Designing an antibody Fv against Gar1

The target, H/ACA RNA-protein complex protein Gar1 from Nitrososphaerota (possibly one domain): MEEVGTVLRRARSGMVIVKLKREPKEGQVLCDSKGRPVGKVVEVFGPVRSPYASLMPKTDRVEGLLGEKVFTRD

The starting Fv: VH: EVQLVESGGGLVKPGGSLRLSCAASGFTVGDFFMNWVRQAPGKGLEWVGRILEKSFDPPTDYAAPVKGRFTISRDDSKNTLYLQMNSLKSEDTAVYYCTTSLVPDGKGSLGSYWGQGTLVTVSS VL: QSVLTQPPSVSGAPGQRVTISCTGSSSNILGRNSVYWYQQLPGTAPKLIIYGNDDRPSGVPDRFSASKSGPSASLAITGLQAEDEADYYCQSYYRRGGTIMVFGTGTKVTVL

The site combines hydrophobic strand residues (Met15, Ile17, Val42, Phe45, Tyr52, Met56), a loop containing Pro47 and Val48, and charged residues including Arg9, Arg12, Glu23, Glu26, Lys40 and Glu43. Binder residues are marked VH or VL and numbered sequentially along each chain; unmarked residues are the target's. Every structure and binding verdict here is computed, not measured. Each variant is built on, and compared with, the running best.

What does VH Leu110→Phe do, where the CDR-H3 leucine lies against Met15, Val42 and Met56?

Prediction: It impairs binding, and no reliable pose emerges. A rigid ring may fit this hydrophobic patch less well than leucine.

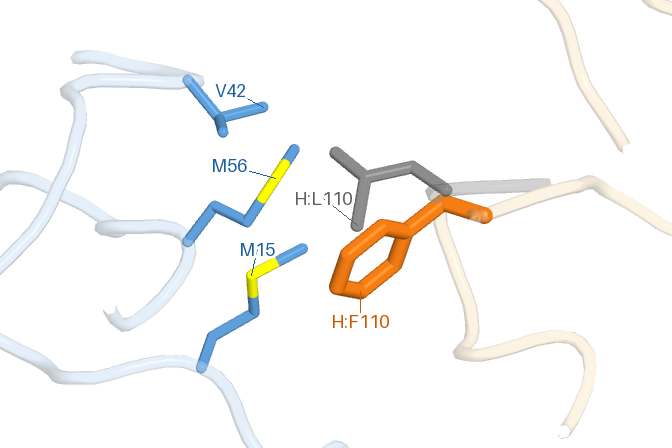
VH Leu110→Phe beside Met15, Val42 and Met56, with the old side chain gray, the new orange and target residues blue. In every panel, a dashed line is a polar contact in that particular model; the text goes by what most predictions agree on, which may be fewer bonds.

What about VH Glu53→Tyr + VH Leu110→Phe, which also replaces a CDR-H2 salt bridge to Arg9?

Prediction: The variant is far inferior by the score, with an uncertain pose. It fares worse than VH Leu110→Phe alone, suggesting an added cost from losing the charge or enlarging the side chain.

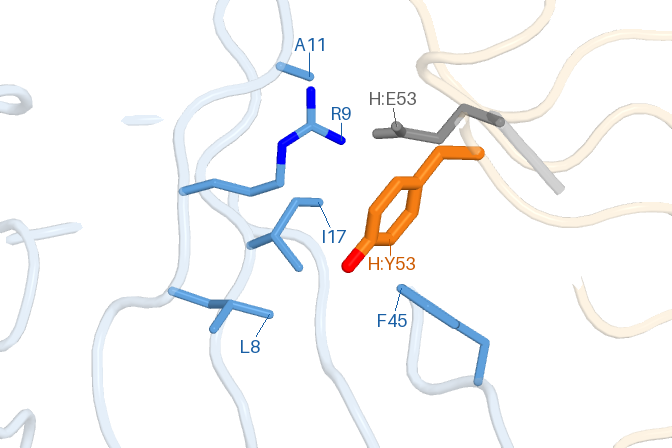
VH Glu53→Tyr near Arg9, Ala11, Ile17 and Phe45.

How does VH Asp57→Pro fare, at a CDR-H2 position without steady target contact?

Prediction: Binding is essentially unchanged, and the starting design stays. Proline makes no steady contact either, and neighbouring VH Phe56 loses Ile17 at little apparent cost.

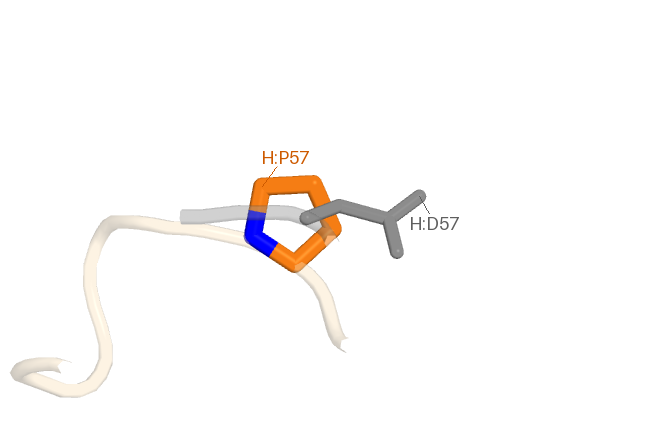
VH Asp57→Pro, with no target residue close enough to draw.

What follows from VL Ser34→Asp + VL Arg95→Tyr? The serine hydrogen-bonds to Glu26. The CDR-L3 arginine pairs with Glu23, rests on Val44 and Phe45, and hydrogen-bonds to the backbone of Gly46 and Pro47.

Prediction: The pair is expected to hurt greatly, leaving no dependable pose. Aspartate may repel Glu26, and tyrosine cannot reproduce arginine's charge pairing.

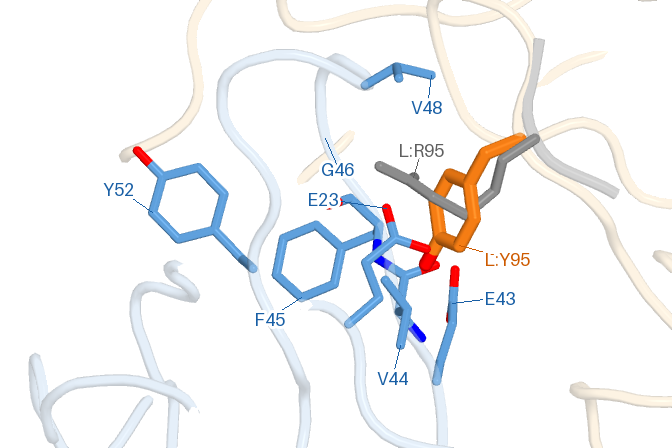
VL Arg95→Tyr laid onto the earlier design's pose, near Glu23, Val44, Phe45 and Gly46.

And VL Asn33→Tyr, where the CDR-L1 asparagine only grazes Glu26?

Prediction: This improves binding and becomes the running best. Tyrosine lies against Glu26 and hydrogen-bonds to Glu23, so its longer reach probably pays. VL Arg95 and VL Gly97 gain contacts with Val48, while VL Thr99 loses its bond to Val44.

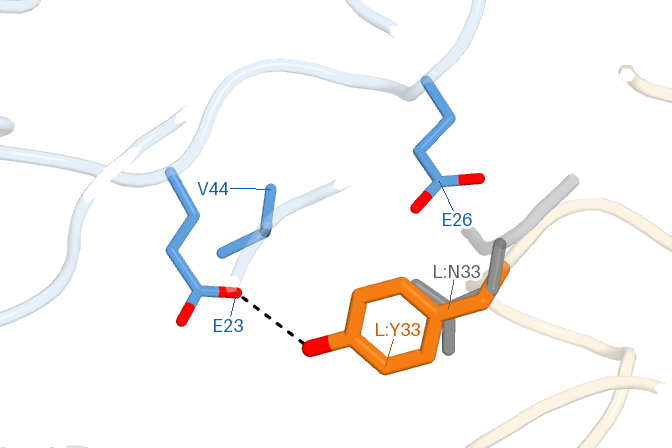
VL Asn33→Tyr beside Glu23, Glu26 and Val44.

What comes of VH Pro104→Phe + VH Ser109→Leu + VL Arg95→Val + VL Gly97→Val? The proline sits on Gly14 and Met15, the serine brushes Met56, the arginine spans Glu23 and the stretch from Val44 to Val48, and the glycine bonds backbone to backbone with Val48.

Prediction: Binding is severely impaired and the pose is unresolved. Valine lacks arginine's reach and charge, but any of the four could contribute.

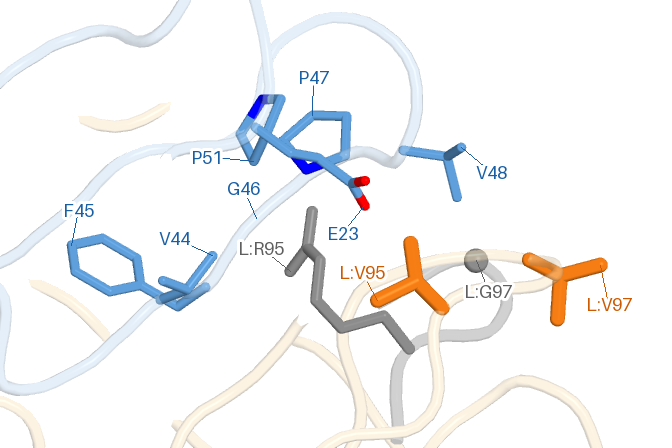
VL Arg95→Val + VL Gly97→Val near Glu23 and the stretch from Val44 to Val48.

Consider VH Arg50→Tyr + VH Glu53→Trp + VH Ser55→Glu + VL Thr99→Leu. What happens when the respective partners are Glu43 and Arg9 through salt bridges, Arg9 through a hydrogen bond, and, faintly, Glu43 through Gly46?

Prediction: The set is expected to hurt badly, and the Fv cannot be placed with confidence. Removing both salt bridges is a plausible cause.

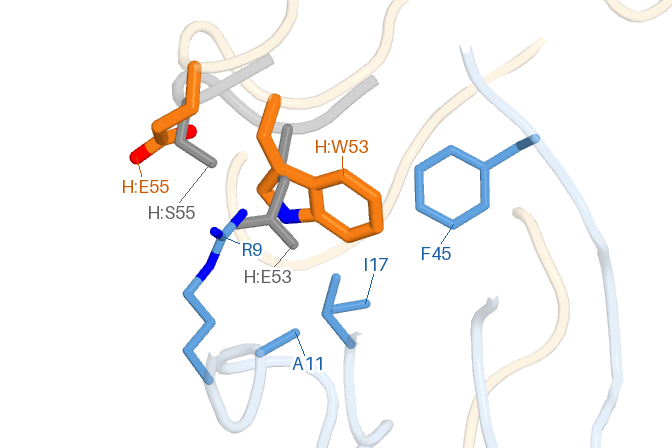
VH Glu53→Trp + VH Ser55→Glu laid onto the earlier design's pose, near Arg9, Ile17 and Phe45.

How about VH Ser109→Asp + VL Arg32→Phe, where the serine skims Met56 and the arginine pairs with Glu23?

Prediction: By the score, it is much inferior. Phenylalanine lies along Glu23, Pro24 and Lys25 and makes a backbone bond with Glu26, but the salt bridge goes, as do VL Tyr93's hydrogen bonds to Glu26 and Val44. Aspartate still skims Met56, where a charge may be unwelcome.

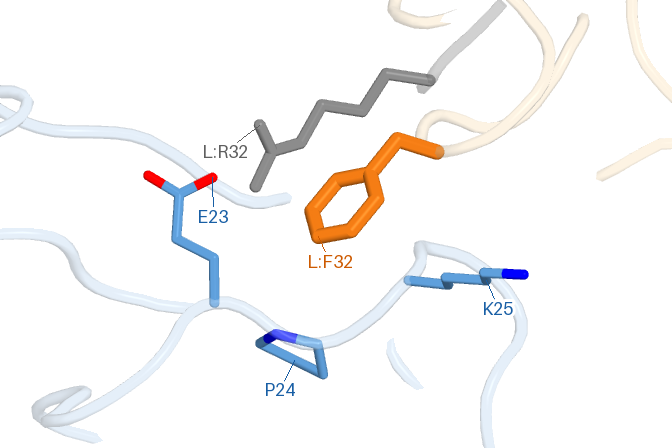
VL Arg32→Phe beside Glu23, Pro24 and Lys25.

What is the effect of VH Asp31→Asn + VH Phe56→Pro? The aspartate forms a salt bridge with Arg12, and the ring covers Ile17, Phe45 and Tyr52.

Prediction: Binding is strongly impaired. Asparagine still touches Arg12 without the charge pairing, while proline has no steady contact. Uncovering the hydrophobic patch probably matters, though neither replacement is tested alone.

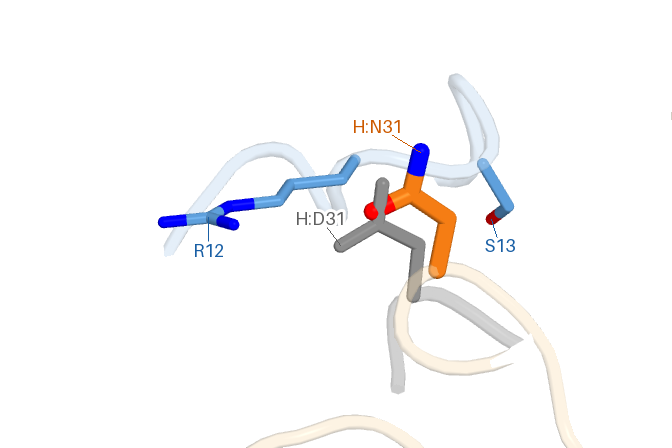
VH Asp31→Asn beside Arg12 and Ser13.

Where does VH Arg50→Lys + VH Leu102→Ile + VH Leu110→Asn + VL Asp55→Gly lead? The charged residues pair with Glu43 and Lys40, respectively; both leucines touch Val42, and the second also reaches Met15 and Met56.

Prediction: It is far inferior by the score and yields no trustworthy pose. Lysine keeps the positive charge, but asparagine seems ill suited to a greasy patch, and glycine cannot pair with Lys40.

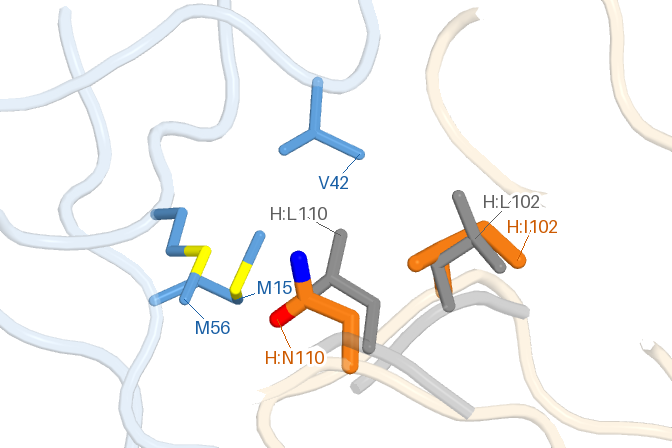
VH Leu110→Asn + VH Leu102→Ile near Met15, Val42 and Met56.

Does VH Asp105→Ile matter, given that this CDR-H3 aspartate has no lasting target contact?

Prediction: It is expected to hurt. Isoleucine also stays clear of the target, and VL Arg32 loses its salt bridge with Glu23. The contacts do not explain how the two are linked.

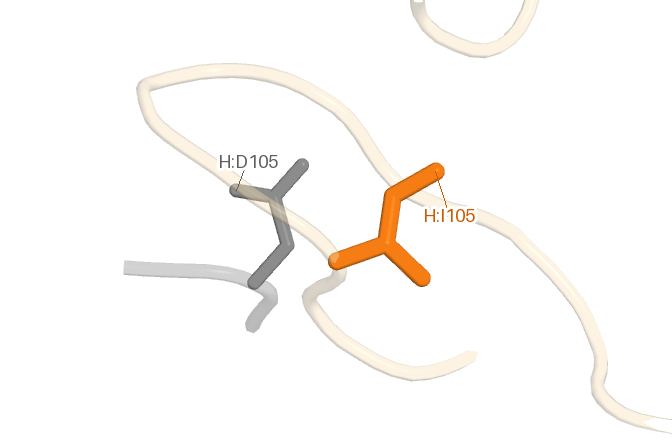
VH Asp105→Ile, with no target residue within drawing range.

What of VH Arg50→Leu + VH Leu110→Tyr + VL Tyr36→Lys + VL Tyr93→His? The arginine pairs with Glu43 and the leucine covers Met15, Val42 and Met56. VL Tyr36 bonds to Val42's backbone, and VL Tyr93 to Glu26 and Val44's backbone.

Prediction: The combination greatly impairs binding. Lysine takes over the Glu43 salt bridge and histidine keeps both hydrogen bonds, but VH Leu50 has no steady contact and VH Tyr110 misses Val42. Contacts with Ile17 and Met15 also lapse elsewhere, suggesting a poorer hydrophobic fit.

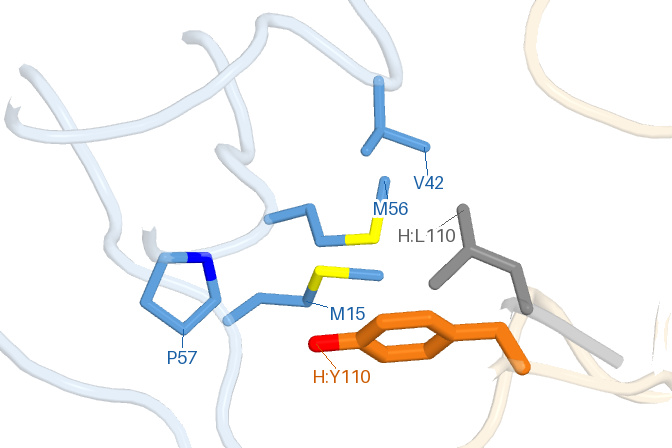
VH Leu110→Tyr near Met15, Val42, Met56 and Pro57.

How does VH Phe33→His + VL Gly31→Ser compare, where the CDR-H1 ring rests on Phe45 and the glycine has no steady partner?

Prediction: It is superior by the score and becomes the running best. Histidine keeps the Phe45 contact, and serine stays off the target. VH Lys54 gains a backbone hydrogen bond to Arg9, while VH Asp31 loses its salt bridge. A more polar ring may suit the nearby Glu43, but credit cannot be divided.

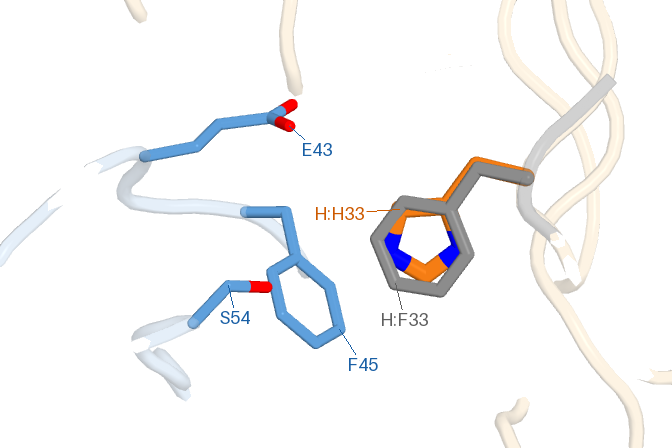
VH Phe33→His near Glu43, Phe45 and Ser54.

And VH Arg50→Ile + VL Arg32→Tyr, replacing salt-bridge partners of Glu43 and Glu23?

Prediction: A large impairment follows, with no convincing pose. Two neutral side chains probably complement these acidic residues poorly.

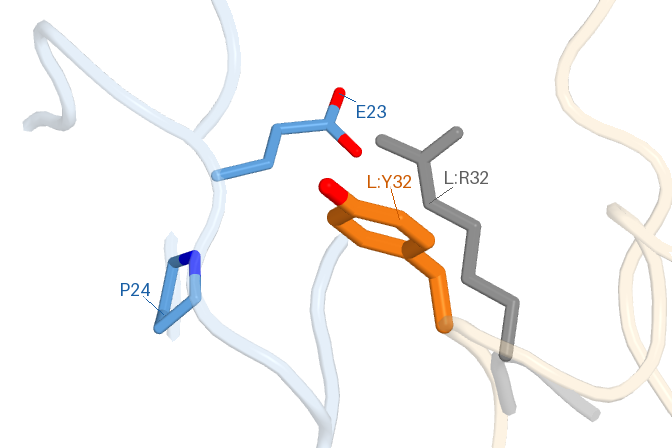
VL Arg32→Tyr beside Glu23 and Pro24.

What happens with VH Glu53→Gln + VL Arg95→Trp? The glutamate pairs with Arg9; the arginine pairs with Glu23 and grips the stretch from Val44 to Val48.

Prediction: The pair is expected to hurt substantially. Glutamine merely brushes Arg9 and its neighbours, tryptophan retains only Val48, and VL Gly97 loses its backbone bond. Bulk apparently cannot substitute for arginine's polar network.

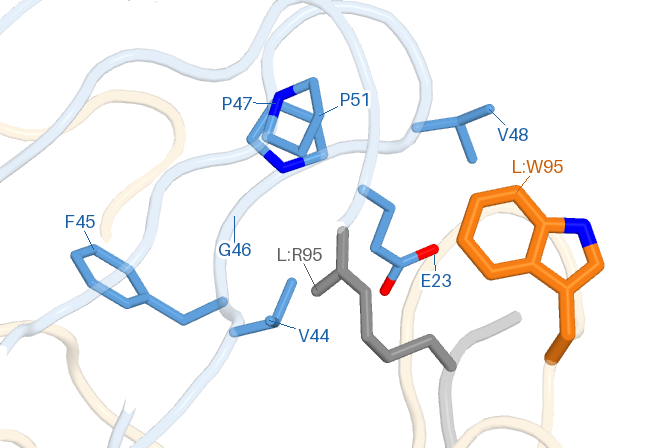
VL Arg95→Trp near Glu23, Phe45, Pro47 and Val48.

What does VH Ser55→Gly + VH Leu102→Val + VH Asp105→Ile + VH Ser112→Ala bring? VH Ser55 now only grazes Arg9, the leucine rests on Val42, and the other two lack steady contacts.

Prediction: It improves binding and becomes the running best. Valine just reaches Val42, and the others make no steady contact. VL Arg32 gains a backbone bond with Glu26, while VL Ser34 and VL Tyr93 lose hydrogen bonds to it. The contacts leave the gain unexplained. Since VH Asp105→Ile alone hurts on an earlier background, context seems to matter.

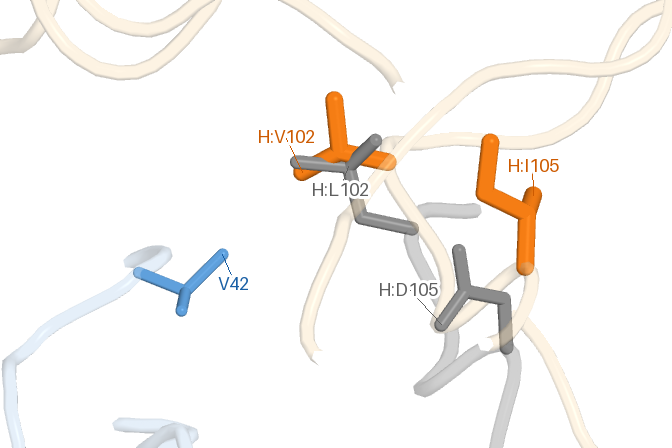
VH Leu102→Val + VH Asp105→Ile, with Val42 drawn.

The overall best carries VL Asn33→Tyr, VH Phe33→His + VL Gly31→Ser, and these last four replacements. It is predicted to bind far better than the start, with a confidently modelled interface.

Its sequence: VH: EVQLVESGGGLVKPGGSLRLSCAASGFTVGDFHMNWVRQAPGKGLEWVGRILEKGFDPPTDYAAPVKGRFTISRDDSKNTLYLQMNSLKSEDTAVYYCTTSVVPIGKGSLGAYWGQGTLVTVSS VL: QSVLTQPPSVSGAPGQRVTISCTGSSSNILSRYSVYWYQQLPGTAPKLIIYGNDDRPSGVPDRFSASKSGPSASLAITGLQAEDEADYYCQSYYRRGGTIMVFGTGTKVTVL

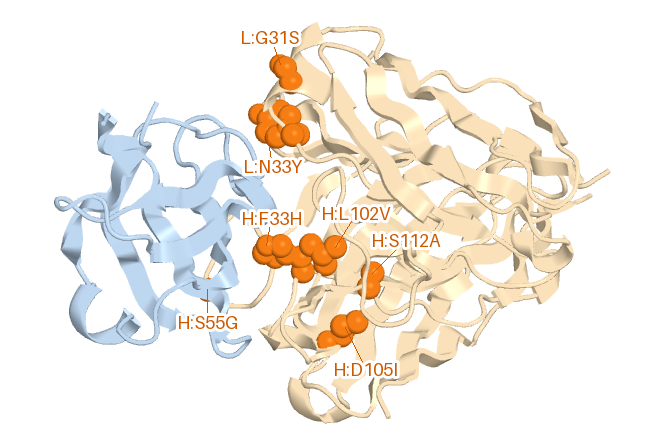
The whole final complex, target pale blue and binder pale orange, with side chains that differ from the start as orange spheres.

The predictions favor hydrophobic cover flanked by matched charges. VH Phe56 supplies a ring over Ile17, Phe45 and Tyr52, with VH His33 and VH Leu52 also on Phe45. VH Pro104 covers Met15, and Val42 and Met56 suit the aliphatic VH Leu110. At VL 33, tyrosine reaches both Glu23 and Glu26, the only gain isolated to one replacement.

They also favor arginine at VH 50 for Glu43 and at VL 95 for Glu23 and the Gly46–Pro47 backbone, with VL Arg32 and VL Gly97 making backbone bonds to Glu26 and Val48. Aspartates at VH 31 and VL 55 pair with Arg12 and Lys40 in the final model. VH Glu53 is retained, although its Arg9 salt bridge is absent there.

The changes to avoid are an aromatic ring at VH 110, loss of the ring at VH 56, and replacement of VH Glu53 or those three arginines, bearing in mind that most of this evidence comes from combined replacements.